# An antibody Fv against a Bacillaceae transcriptional regulator

The starting design is an antibody Fv that sits on a mostly helical face of a transcriptional regulator from Bacillaceae. All structures and binding outcomes here are computed predictions, with nothing measured in an assay.

Target: MHNELTARQQDVLNALKKYMKENDGEAPSYRELGQELNWKSSSTVCGYLNKLKEAGYVTWREGRPRTLKVVKRRKKREAQLV

Starting design: VH: QVQLVQSGAEVKKPGSSVKVSCKASGGTSTDYYSHWVRQAPGQGLEYLGYITNWDDKTNYNEKFKGRVTITADKSTSTAYMELSSLRSEDTAVYYCARTYYYLNSDAGFYWGQGTMVTVSS VL: DVVMTQSPLSLPVTLGQPASISCRSSQSLLDLDGYYYLYWFQQRPGQSPRRLIYKASNRASGVPDRFSGSGSGTDFTLKISRVEAEDVGVYYCMQGLLLLWTFGQGTKLEIK

Here is the predicted structure of the unmutated complex.
Amino acid sequence: MHNELTARQQDVLNALKKYMKENDGEAPSYRELGQELNWKSSSTVCGYLNKLKEAGYVTWREGRPRTLKVVKRRKKREAQLV
Amino acid sequence: QVQLVQSGAEVKKPGSSVKVSCKASGGTSTDYYSHWVRQAPGQGLEYLGYITNWDDKTNYNEKFKGRVTITADKSTSTAYMELSSLRSEDTAVYYCARTYYYLNSDAGFYWGQGTMVTVSS
Amino acid sequence: DVVMTQSPLSLPVTLGQPASISCRSSQSLLDLDGYYYLYWFQQRPGQSPRRLIYKASNRASGVPDRFSGSGSGTDFTLKISRVEAEDVGVYYCMQGLLLLWTFGQGTKLEIK
């Protein structure tokens, strides 16, 4: 099954959700998200975000990191096309 | 630093249910996973599932779906595992375990002492 | 599902001699961060499991340096450089790459 997140991918999603909850829904930059995860490199963050996007957990407008947002999951079965 | 204390041993009849508790003391918890693992006498470790404390999301080993329910009470820092429709092959020591945010085995991975559940026919 | 396979399942060892336990996974345990999410646990008779090694090669706090982990991809090894009487017990590998853990069958280490 390729739809299940790895443990580390789940960590990134959780950190993103925490940041947004603590910042009035504002999206972090890659550097800010890396700081939230206590990582030294923001390039690793980008790789995980791309995996989350491929799996349908997040979306954004290319070149606009502040447009990053979490796709709502309570209707995941009905909204699998997102 | 964190200690997980489980409820005492139980003897159950086939067809009944058991609910094992796992209470944390010490440490200040933030986001964590509560895991459940069992071990039949003379056998290996078998994973049952987990609950996340921040949103109560559960995920279960397919073998146990329909019979296992994992819950948590944040106010008492206690996780619960309930197994229904018990059979003799469910006789095992049931362990809880806790991992902290990021599945961070670097900073926190704790086991309870185990709870013996005996199902006698 | 990730299947974890240990060998040997029974390991009699003479005190003071080295011991080696193999663990294979049905798929790579590598994640994007460059780590292998393979864990080793020791379970002494009558006790809860104890973490020995995390992320393939890192000793957990309080674990003697005679224990070491190595490996990559799908093949991993736990080594004990000089076995002591307190090392008797069952050793398990586990994958923590996915949120649902899977364990190897266990290797029972005995002093002969």

Binder residues are marked HC (heavy chain) or LC (light chain), and unmarked residues belong to the target. Numbering runs sequentially along each chain, following no antibody scheme.

In CDR-L1, LC Asp31 hydrogen-bonds to Thr6 and Tyr48, LC Leu32 rests against Gly47, Tyr48 and Lys51, and LC Asp33 forms a salt bridge with Arg8. CDR-L3 covers Thr6, Ala7 and Gln10. HC Trp54 and HC Tyr101 lean on Asn14, while HC Tyr102 reaches Glu36 and Leu37. Each candidate is built from the incumbent, the best design so far.

## Candidate 1

LC D31Q, L97Y and L100H send predicted binding sharply down from the starting design. The substitutions remove the charge beside Thr6 and Tyr48 and put rings into CDR-L3. No reliable pose emerges, so their effects cannot be separated.

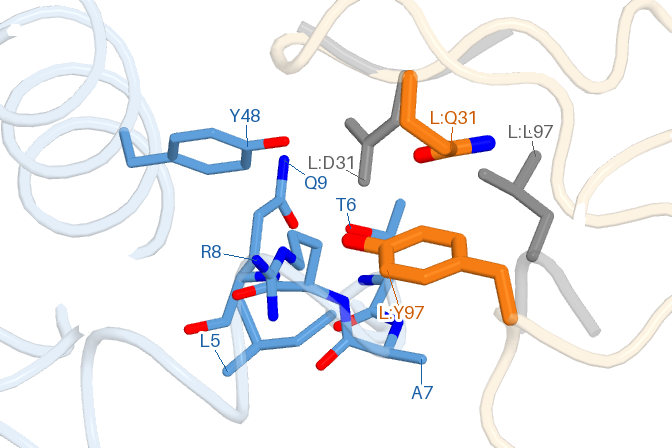
LC D31Q and L97Y, overlaid on the earlier pose near Thr6, Ala7 and Tyr48, with old side chains gray, new ones orange and target residues blue. Each close-up shows one of several predicted models, with close polar atoms joined by dashes; a bond that most other predictions lack is treated as absent in the text.

## Candidate 2

The LC L32V and D33Y mutant should bind far less avidly than the incumbent, and its placement is uncertain. Valine has less reach toward Gly47 and Tyr48, and tyrosine cannot form the salt bridge to Arg8. Either loss could matter.

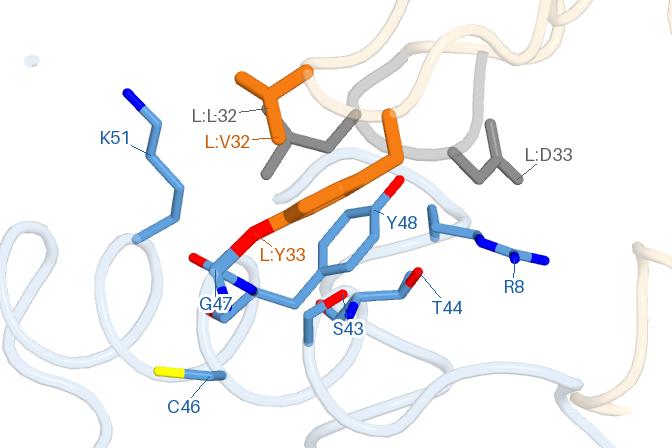
LC L32V and D33Y near Arg8, Gly47, Tyr48 and Lys51.

## Candidate 3

With HC Y101H and LC Y37E, the binder is expected to bind much less avidly. The original tyrosines lie against Asn14 and at the edge of Arg8, respectively. An acid near arginine looks attractive, but there is no dependable pose to explain the drop.

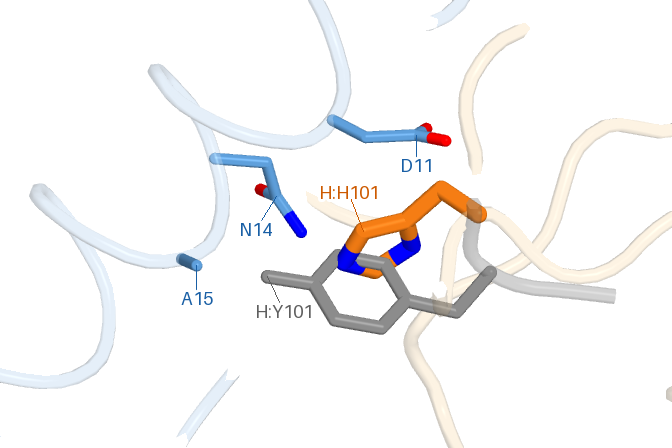
HC Y101H beside Asp11, Asn14 and Ala15.

## Candidate 4

Versus the incumbent, HC D31N with LC D31E is predicted to bind better, and both carry forward. LC Glu31 keeps the hydrogen bonds to Thr6 and Tyr48 and adds packing against Thr6 and Arg8. Its extra methylene plausibly improves the fit while preserving the charge. HC position 31, in CDR-H1, makes no lasting contact before or after, though an indirect contribution remains possible.

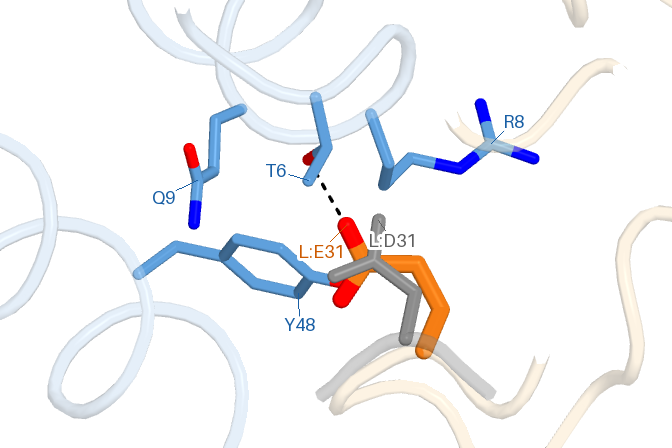
LC D31E among Thr6, Arg8, Gln9 and Tyr48.

## Candidate 5

Modeling suggests that, with HC N104F, LC E31D and LC L99V, the binder loses much of its affinity. A bulky ring replaces the amide skimming Arg8, the acid at Thr6 shortens, and the side chain over Ala7 and Gln10 shrinks. No clear pose results. Since the starting design docks with LC Asp31, that reversion is probably not the whole cause.

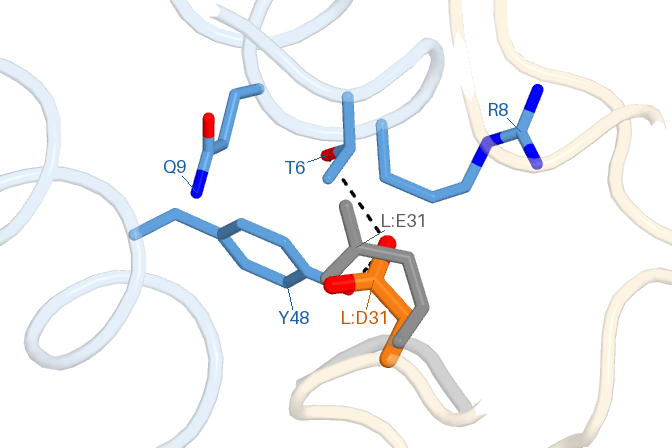
LC E31D among Thr6, Arg8, Gln9 and Tyr48.

## Candidate 6

HC Y101N and LC L32T render the modeled binder less sticky. HC Asn101 gives up the packing on Asn14 and only grazes Asp11. LC Thr32 still meets Gly47 and Tyr48, while LC Leu98 leaves Thr6. Both new side chains are smaller and more polar, so reduced nonpolar contact is a plausible cause.

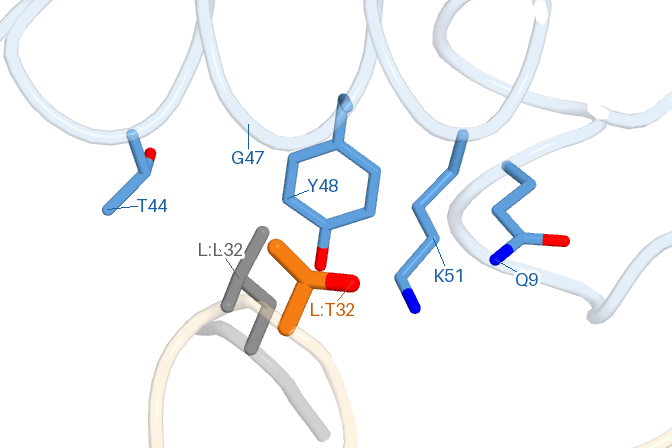
LC L32T beside Gly47, Tyr48 and Lys51.

## Candidate 7

HC Y33R and LC L97Y leave predicted binding about flat, so the incumbent stays. In CDR-H1, HC Arg33 trades a hydrogen bond to Asn14 for a salt bridge with Asp11, and HC Trp54 moves from Asn14 to Lys18 and Lys21. These gains and losses may cancel. LC Tyr97 preserves the Thr6 packing and the backbone hydrogen bond to Ala7, which needs no particular side chain.

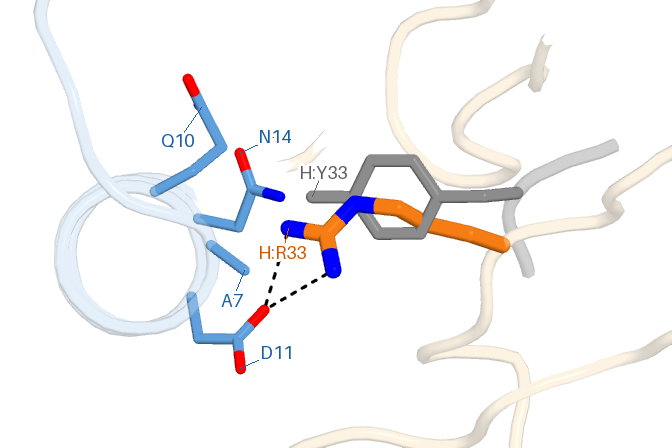
HC Y33R near Gln10, Asp11 and Asn14.

## Candidate 8

The HC Y33P, LC E31W and LC L100K mutant is predicted to bind far less avidly, with no settled pose. Proline removes the hydrogen bond to Asn14, tryptophan may crowd the acid's place between Thr6 and Tyr48, and lysine adds charge at the fringe near Glu4. The individual costs are unknown.

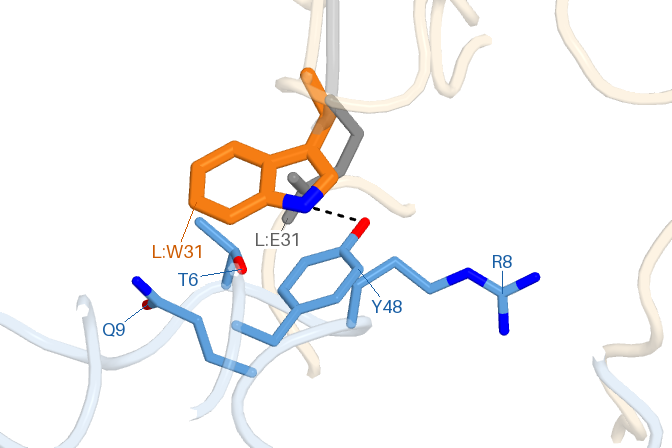
LC E31W among Thr6, Arg8, Gln9 and Tyr48.

## Candidate 9

With HC K57E and LC D33E, the binder is expected to bind less avidly. LC Glu33 still pairs with Arg8 but loses its packing and backbone hydrogen bond with Tyr48, and LC Leu32 leaves Gly47. New CDR-H3 contacts with Asp11 apparently do not compensate. The longer acid may fit poorly here, although the charge reversal at HC position 57, in CDR-H2 and off the interface, could also contribute.

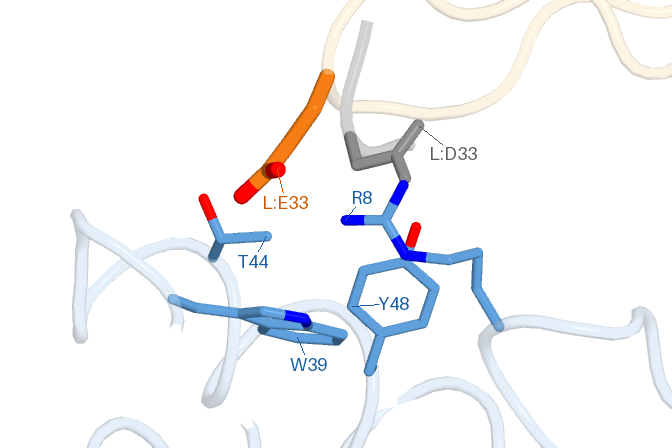
LC D33E near Arg8, Trp39, Thr44 and Tyr48.

## Candidate 10

Versus the incumbent, HC Y33G with LC D33Y and L97G is computed to bind far worse, and cannot be placed with confidence. The side chains that bond to Asn14 and Arg8 are gone, as is the one covering Thr6. The glycines may also loosen their loops.

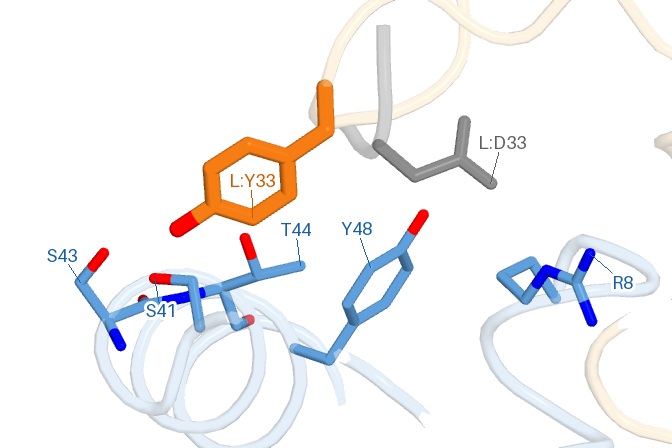
LC D33Y, overlaid on the earlier pose near Arg8, Thr44 and Tyr48.

## Candidate 11

Modeling suggests that, with HC Y101L, HC S105L and LC L97Y, the binder gains affinity, and this candidate becomes the incumbent. HC Leu101 keeps the packing on Asn14, adds a backbone hydrogen bond to it and reaches Lys18. Nearby, HC Tyr102 and HC Asn104 engage Asp11. LC Asp33 also meets Trp39, while CDR-L3 sheds some packing.

Leucine may seat CDR-H3 better against the helix while staying nonpolar. LC Tyr97 merely repeats the old contacts and HC Leu105 makes no steady ones, but neither can be ruled out as a contributor.

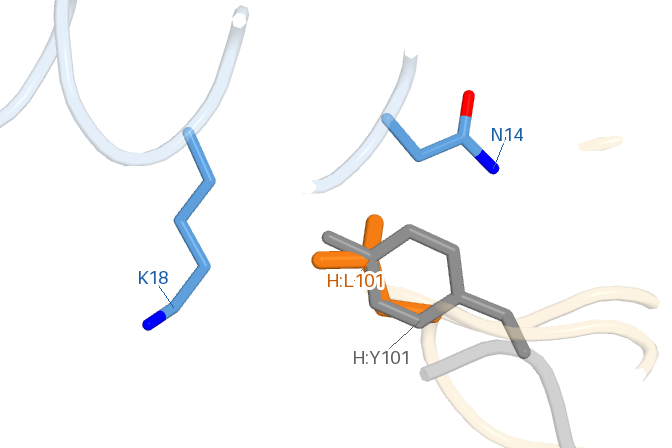
HC Y101L beside Asn14 and Lys18.

## Candidate 12

LC Y37Q and L99F render the modeled binder much less sticky. In the incumbent, LC Tyr37 lies against Arg8 and hydrogen-bonds to it, and glutamine does neither. LC Phe99 leaves Gln10 and only brushes His2, Asn3 and Ala7, suggesting that the ring does not fit leucine's place. CDR-H3 also loses contacts with Asp11, Asn14 and Lys18.

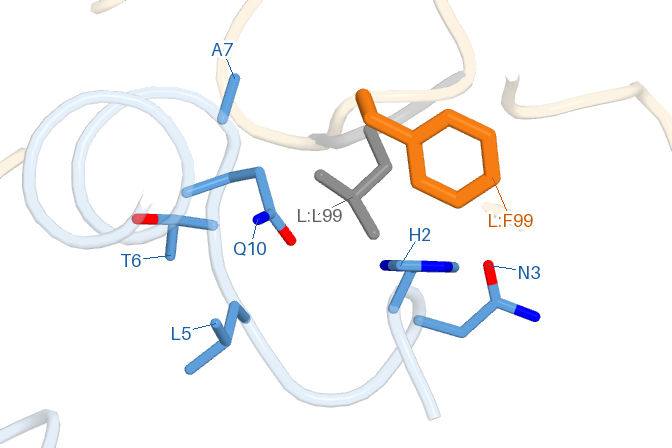
LC L99F near His2, Asn3, Ala7 and Gln10.

## Candidate 13

LC L32F, L98T and L99H take predicted binding far below the incumbent's. The leucines at Gly47 and Tyr48, near Ala7, and on Gln10 give way to bulkier or more polar residues. Disrupted packing is plausible, but no trustworthy pose is available to show it.

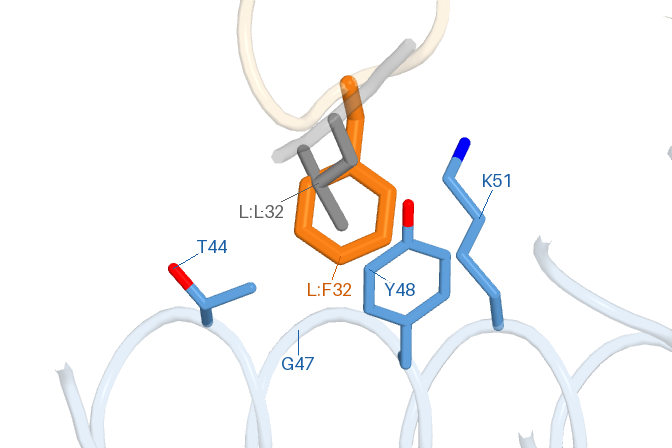
LC L32F beside Thr44, Gly47, Tyr48 and Lys51.

## Candidate 14

The HC Y33V and LC D33F mutant is expected to bind far less avidly, and its position is unresolved. Valine cannot supply the side-chain hydrogen bond to Asn14, nor phenylalanine the salt bridge to Arg8. The nearby rings of Trp39 and Tyr48 seem to offer phenylalanine too little in return.

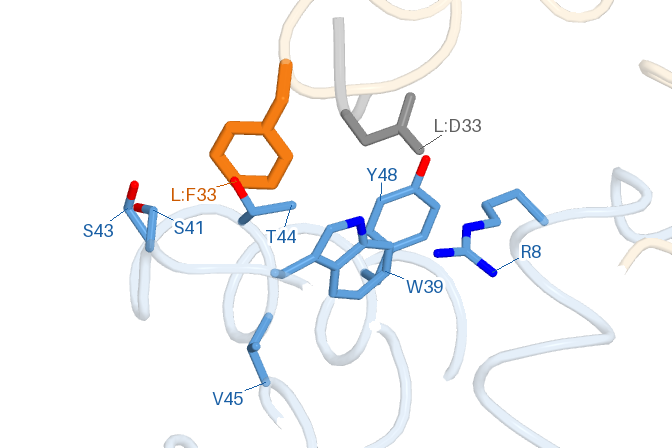
LC D33F near Arg8, Trp39 and Tyr48.

## Candidate 15

With HC L103N and A107P, the binder is predicted to bind less avidly. HC Leu103 covers Ala7 and makes a backbone hydrogen bond to Asp11, whereas asparagine only skims Arg8. HC position 107 has no steady contact in either form, but proline may reshape CDR-H3. The pose shifts, losing hydrogen bonds to Asn14 and packing on Lys18.

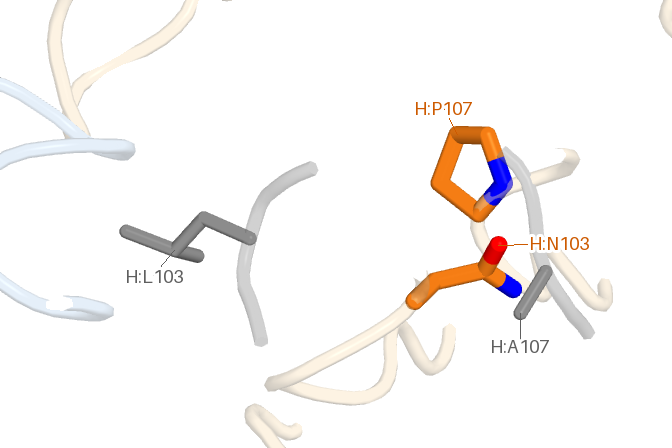
HC L103N and A107P, with the old binder overlaid on the new pose.

## The final design

Candidate 11 is the best overall, carrying HC D31N, Y101L and S105L with LC D31E and L97Y. It is predicted to bind far better than the starting design, with moderate confidence in the modeled interface.

Final design: VH: QVQLVQSGAEVKKPGSSVKVSCKASGGTSTNYYSHWVRQAPGQGLEYLGYITNWDDKTNYNEKFKGRVTITADKSTSTAYMELSSLRSEDTAVYYCARTYLYLNLDAGFYWGQGTMVTVSS VL: DVVMTQSPLSLPVTLGQPASISCRSSQSLLELDGYYYLYWFQQRPGQSPRRLIYKASNRASGVPDRFSGSGSGTDFTLKISRVEAEDVGVYYCMQGYLLLWTFGQGTKLEIK

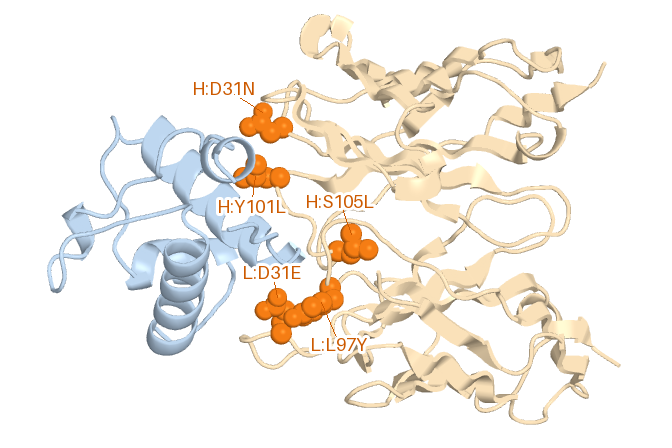
The final complex, with the target pale blue, the binder pale orange and side chains that differ from the start as orange spheres.

## What this target wants

Around Thr6, Arg8 and Tyr48, the predictions favor acids of particular lengths, LC Glu31 and LC Asp33, supported by LC Leu32 on Gly47 and Tyr48 and by LC Tyr37 on Arg8. In CDR-L3 they favor LC Leu99 against Gln10, while LC position 97 accepts leucine or tyrosine.

Along the helix from Ala7 to Lys18, they favor nonpolar packing from HC Leu101 and HC Leu103, the broad ring of HC Tyr102, CDR-H3 backbone hydrogen bonds to Asp11 and Asn14, and a hydrogen-bonding side chain at HC position 33.

They disfavor designs that replace the CDR-L1 acids with neutral or aromatic residues, remove LC Tyr37, or exchange LC Leu32, LC Leu99 or HC Leu103 for the alternatives tried. Because every candidate combines substitutions, these preferences at single positions remain inferences.